# Mutating a minibinder against a Prochlorococcus DUF3067 protein

The starting design was an 85-residue helical minibinder, aimed at a DUF3067 domain-containing protein from Prochlorococcus.

Target sequence: MKPLVVDEIIHYLIHRWGKKYDFRLFKRGKYLYFQMMWGFLGQESFPLNEVEYKKSIADKIEILNRCGYSDEVREWLKKVNSRPRLGRAVSLQLNINERMKEFLI

Starting binder sequence: QLLTAKQVLQLLWFASKEYGPDPRFLKSLLRFLRKKGLISKKTADIFISEIDEAVAEDPPDEGDEEYEENYEEKNEKVVEKFLNR

All structures and binding outcomes here were computed, and none was measured.

The binder's first helix laid L9 and W13 against target W38, with W13 also reaching target F46 and P47, while S16 and K17 hydrogen-bonded to target R24. Helix 3 and the loop after it met the target loop running from R85 to R88. Each mutant was built on the best design so far, the current lead, and compared with it.

## D58N

Binder loop residue D58 made a salt bridge and a backbone hydrogen bond with target R88. The predicted call on D58N was better, and it became the current lead. Asparagine kept the hydrogen bond but gave up the salt bridge, so the contacts did not explain the gain.

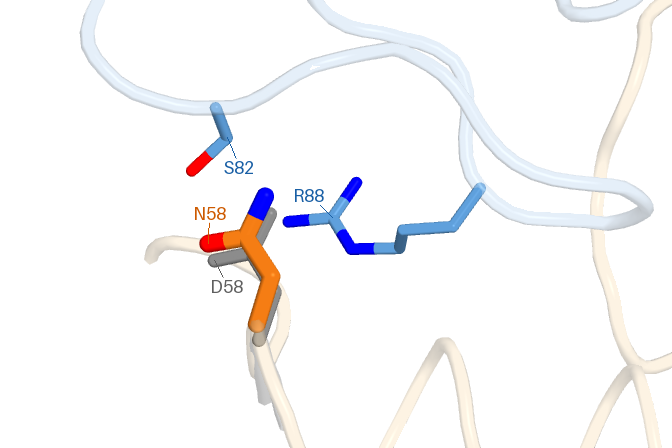
D58N near target S82 and R88, with the old side chain gray, the new one orange and target residues blue. These views use one predicted model apiece and draw its polar contacts as dashes; the text follows the consensus of the predictions, so the two can differ.

## K17R

In helix 1, K17 touched target M37, formed a salt bridge with target D22 and hydrogen-bonded to target F23 and R24, close to the like-charged target K60. K17R likely disfavored complex formation and was dropped. Arginine kept the salt bridge and the R24 bond but lost F23 and M37, and binder W13 lost its hydrogen bond to target D22. The broader side chain probably fitted less well.

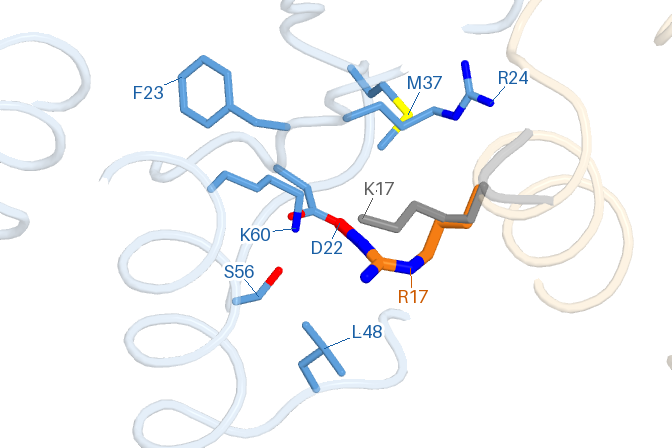
K17R among target D22, F23, R24, M37 and K60.

## P59S

In the current lead, loop residue P59 made a backbone hydrogen bond to target R88. With P59S in the binder, predicted affinity fell sharply. Serine held no steady contact, and binder N58 also lost its bond to R88. Proline's rigid ring may have held this loop in shape.

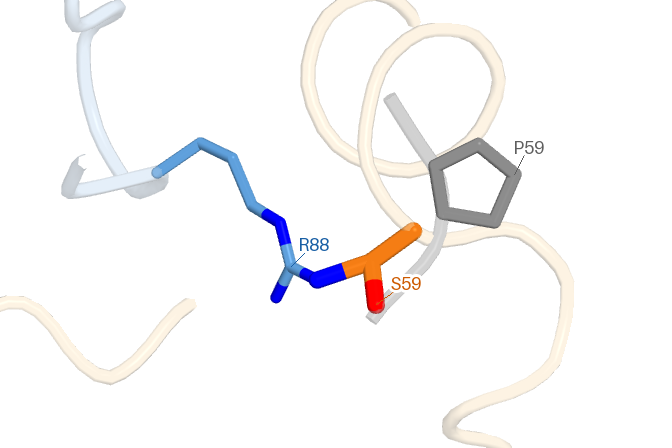
P59S beside target R88.

## K17E

K17E reversed the charge of the lysine paired with target D22. My read of the prediction was a large loss in affinity. The bond to target R24 survived, but an acid now faced an acid. That repulsion probably outweighed any benefit from removing a positive charge near target K60.

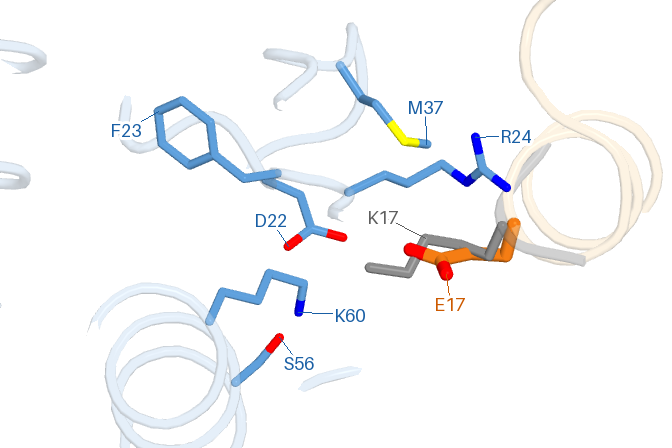
K17E with target D22, R24 and K60.

## Y19E and A54Q

Y19 in helix 1 only grazed target R24, while A54 in helix 3 rested against target R85. The computed call on Y19E with A54Q was far worse. The mutant could not be placed reliably on the target. Glutamine may have crowded the target loop, or losing tyrosine may have unsettled the binder; the pairing left this open.

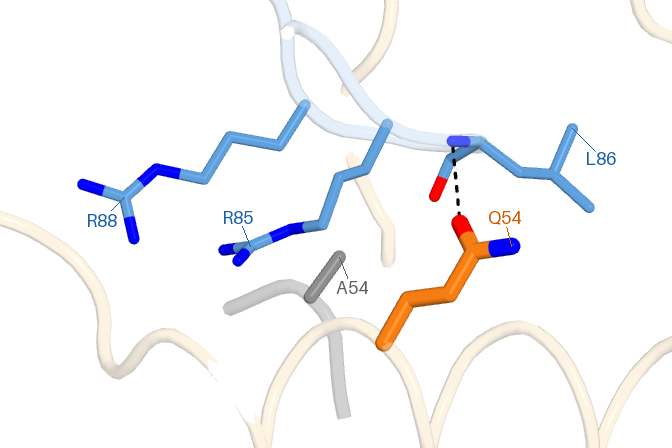
A54Q near target R85, L86 and R88.

## Q10L and L12D

In helix 1, Q10 lay against target S45 and L12 against target L86. Q10L with L12D likely disfavored complex formation strongly. L10 touched target P47 and D12 hydrogen-bonded to target W38, but binder W13 came away from W38. Putting a charge into a hydrophobic contact was a plausible cause, though L12D was not tested alone.

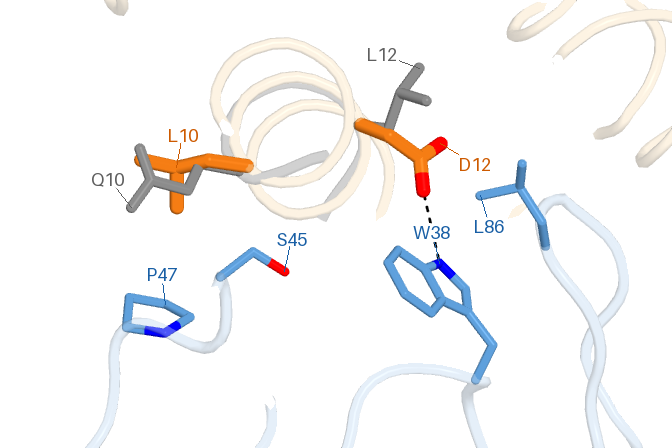
Q10L and L12D with target W38, S45, P47 and L86.

## E50R and A54E

In helix 3, E50 contacted target L86 and A54 contacted target R85. When E50R and A54E went in, modelled affinity dropped steeply, and no dependable binding arrangement emerged. Arginine may have been repelled by the arginine-rich target loop, and glutamate, despite its complementary charge, may have been too large for position 54.

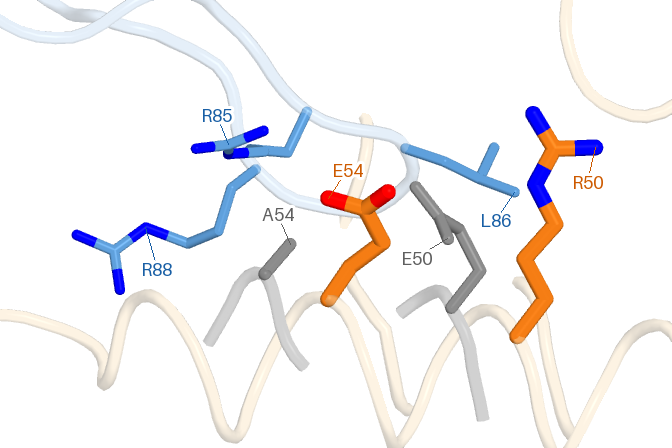
E50R and A54E beside target R85, L86 and R88.

## W13R and P60E

W13 hydrogen-bonded to target D22 and covered target W38, F46 and P47; loop residue P60 just brushed target R88. I read the prediction for W13R with P60E as a large loss in affinity. The model found no convincing placement. A charge on that aromatic patch was probably costly, though losing the proline could also have mattered.

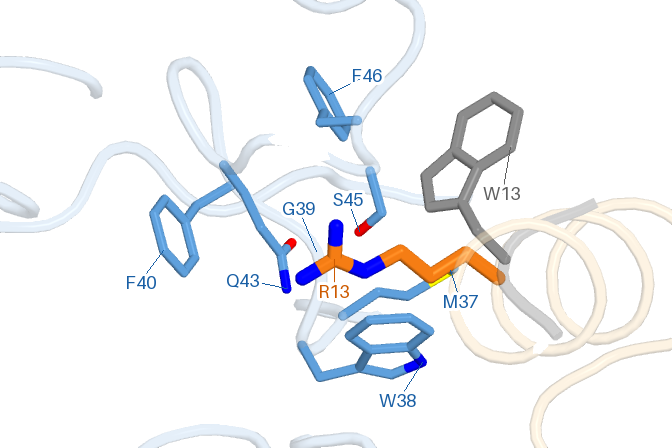
W13R, with the mutant laid onto the earlier design's pose, near target W38, Q43 and F46.

## W13L and I51N

W13 sat on the target's aromatic patch, and I51 in helix 3 sat against target L86 and G87. For W13L with I51N, the predicted call was far worse. The mutant's position on the target was uncertain. Leucine preserved hydrophobic character whereas asparagine removed it, making I51N the likelier culprit, although neither was isolated.

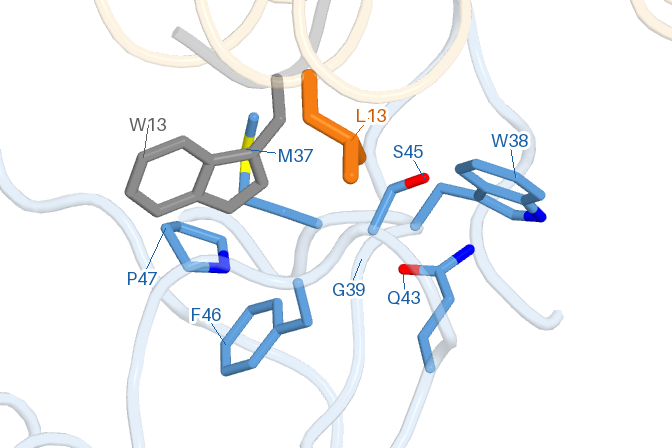
W13L near target W38, F46 and P47.

## E53Y and E66S

In the current lead, E53 in helix 3 formed a salt bridge with target R85, and loop residue E66 formed one with target R28. E53Y with E66S likely disfavored complex formation. Tyrosine found no steady partner and serine scarcely reached R28, so lost charge pairing was a reasonable explanation.

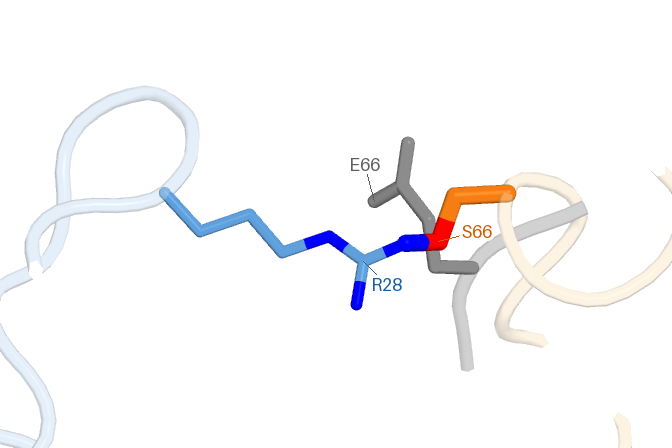
E66S beside target R28.

## K17R and E76K

K17R again replaced the lysine paired with target D22, now alongside E76K in helix 4, where the glutamate had no steady target contact. With both in place, predicted affinity fell. K76 made no lasting contact either, and R17 again lost target F23 and M37. A new salt bridge from binder D64 to target R88 apparently did not compensate.

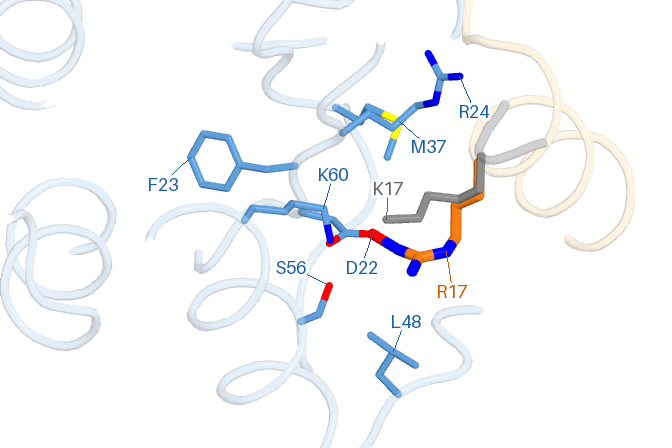
K17R with target D22, F23, R24, M37 and K60.

## L9A and W13M

In helix 1, L9 touched target W38 and S45, next to W13 on the aromatic patch. My read of the model for L9A with W13M was a gain in affinity, and this mutant became the current lead.

Alanine made only faint contact. Methionine lost the hydrogen bond to target D22 but spread over target W38, G39, Q43, S45 and F46. Binder K6 gained a backbone hydrogen bond with target S45, while K17 lost its bond to target F23. A flexible side chain beside a smaller neighbor may have let the helix settle better, but the credit belonged to the pair.

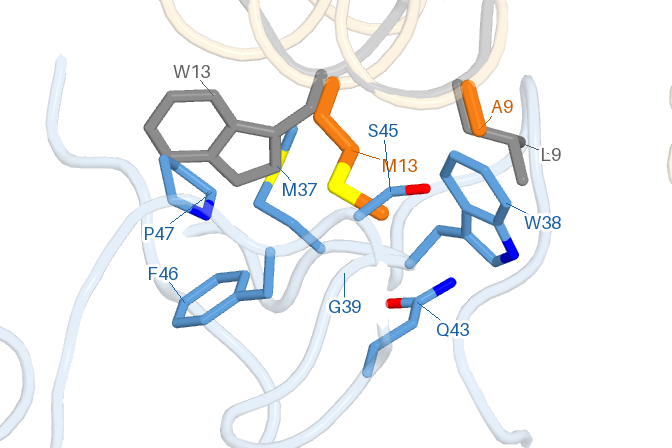
L9A and W13M against target W38, G39, Q43, S45 and F46.

## P23A and E53D

P23 in helix 2 rested on target G87, and E53 was paired with target R85. The computed call on P23A with E53D was better, so both were carried forward into the current lead.

A23 kept the G87 contact and added a backbone-to-backbone hydrogen bond there, plausibly because alanine has the amide hydrogen that proline lacks. The shorter D53 only skimmed R85. Elsewhere, binder L12 reached target W38, K17 bonded to target S56, and binder D22 formed a salt bridge with target R28. The two mutations' contributions could not be separated.

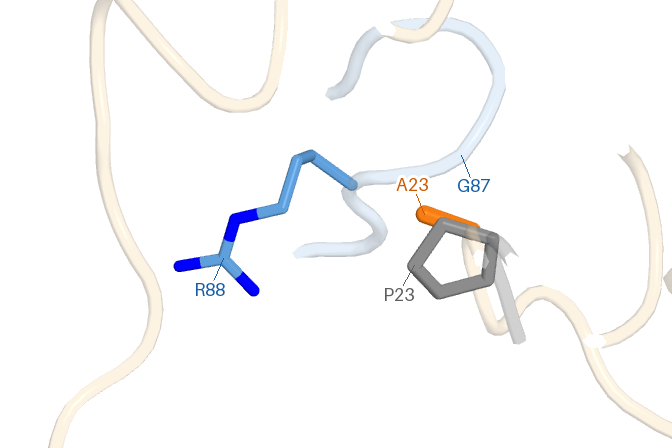
P23A beside target G87 and R88.

## P59Y

Loop residue P59 now touched target R88 only lightly. P59Y likely disfavored complex formation by a wide margin. Tyrosine made no steady contact, and binder A54 lost R88, although N58 settled against it. With both a small and a large replacement faring badly, proline's value probably lay in shaping the backbone.

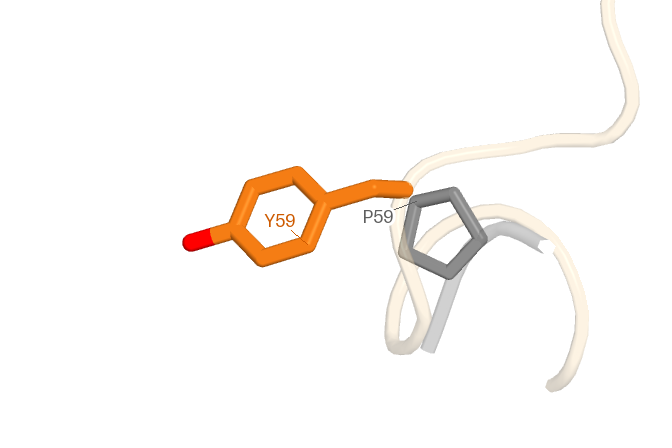
P59Y, with no target residue close enough to be drawn.

## D53Q

D53 in helix 3 made only marginal contact with target R85. When D53Q went into the binder, expected affinity fell sharply. Glutamine held no steady contact, and helix 1 lost links to target R24, M37 and W38. As with E53Y, a negative charge had gone, suggesting that attraction to the target's arginines mattered even without a close salt bridge.

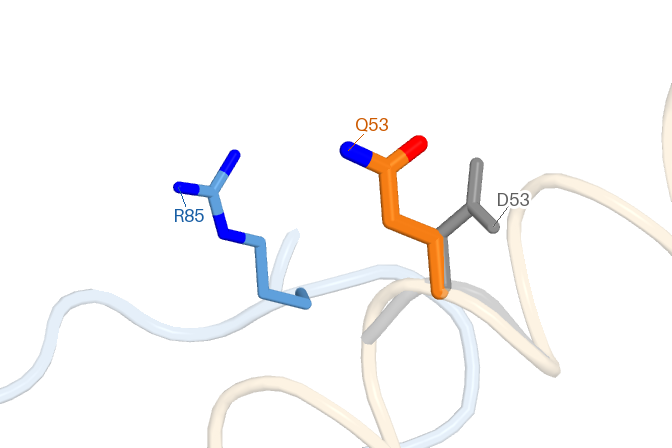
D53Q near target R85.

## L12D and E66D

L12 lay against target W38 and L86, and loop residue E66 against target R28. I read the prediction for L12D with E66D as a large loss in affinity. D12 kept L86 but lost W38, D66 hardly reached R28, and binder K6 and K17 lost bonds to target S45 and S56. This second setback involving L12D supported a need for hydrophobicity there, without proving it.

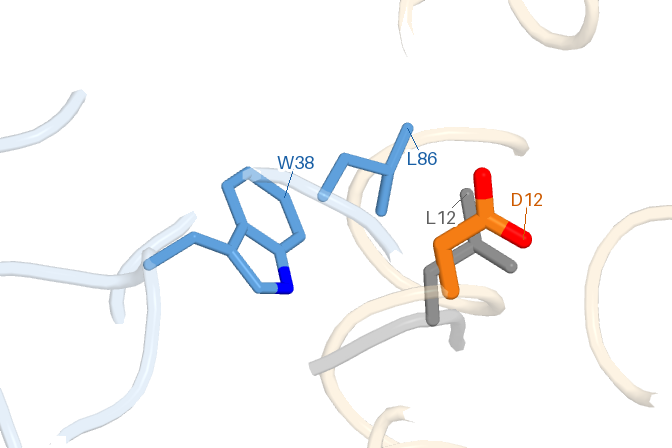
L12D with target W38 and L86.

## M13V and S16D

In helix 1, M13 covered target W38, Q43, S45 and F46, while S16 made a backbone hydrogen bond with target R24. The predicted call on M13V with S16D was far worse. Valine retained only W38, and aspartate lost the R24 bond. Short, branched valine may have underfilled the patch, and aspartate may have suited the nearby target M37 and W38 poorly.

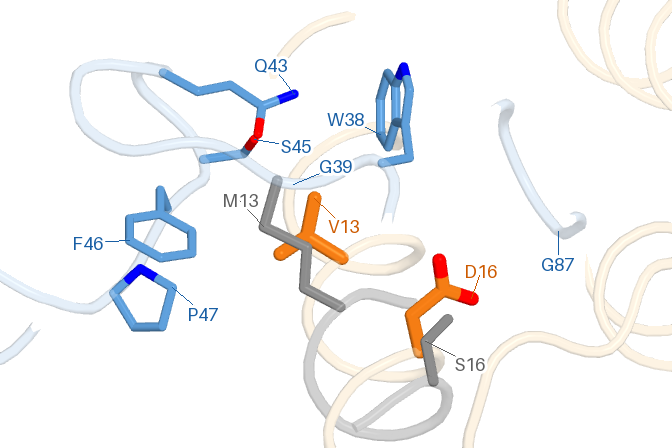
M13V and S16D near target W38, Q43, S45, F46 and G87.

## M13L

M13L alone replaced the methionine spanning target W38, Q43, S45 and F46. It likely left complex formation about unaffected, and the current lead stayed. Leucine kept W38 and S45, apparently enough despite lost hydrogen bonds from binder S16 and K17. This tolerance cast further suspicion on I51N in the earlier pairing, though the background had since changed.

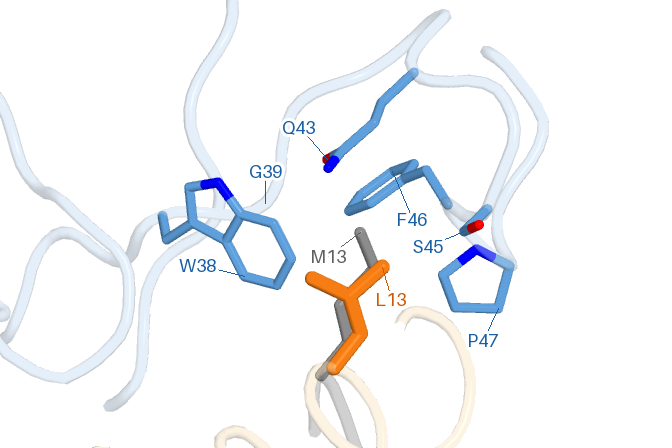
M13L against target W38, Q43, S45 and F46.

## The final design and what the target wants

The best design carried L9A, W13M, P23A, E53D and D58N. It was predicted to bind far better than the start, with a confidently modelled interface.

Final binder sequence: QLLTAKQVAQLLMFASKEYGPDARFLKSLLRFLRKKGLISKKTADIFISEIDDAVAENPPDEGDEEYEENYEEKNEKVVEKFLNR

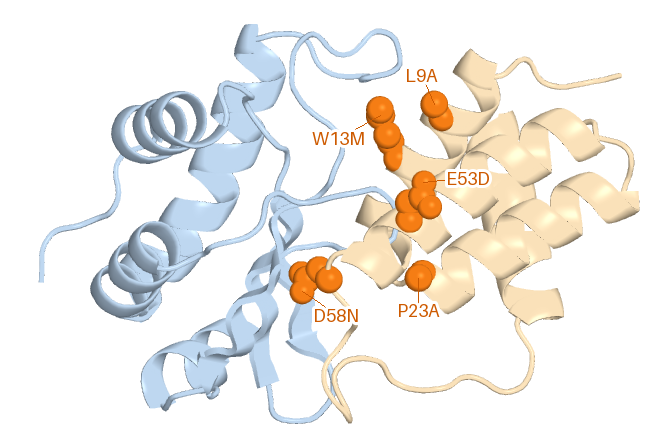
The final complex, with the target pale blue, the binder pale orange and side chains that differ from the start as orange spheres.

On helix 1, the predictions favored hydrophobic side chains facing target W38, F46 and L86: leucine at binder position 12, and methionine or leucine at 13, with alanine at 9. At 17 they preferred lysine, paired with target D22, over arginine and especially glutamate.

Along the target's R85 to R88 loop, they favored an acid at binder position 53, asparagine over aspartate at 58, and proline at 59. Evidence from paired mutations also pointed to alanine at 23 for a backbone bond to target G87, a hydrophobic residue at 51, a small one at 54, and glutamate at 66 facing target R28.

The predictions argued against placing charges on the hydrophobic contacts, enlarging position 54, neutralizing position 53 or replacing the proline at 59.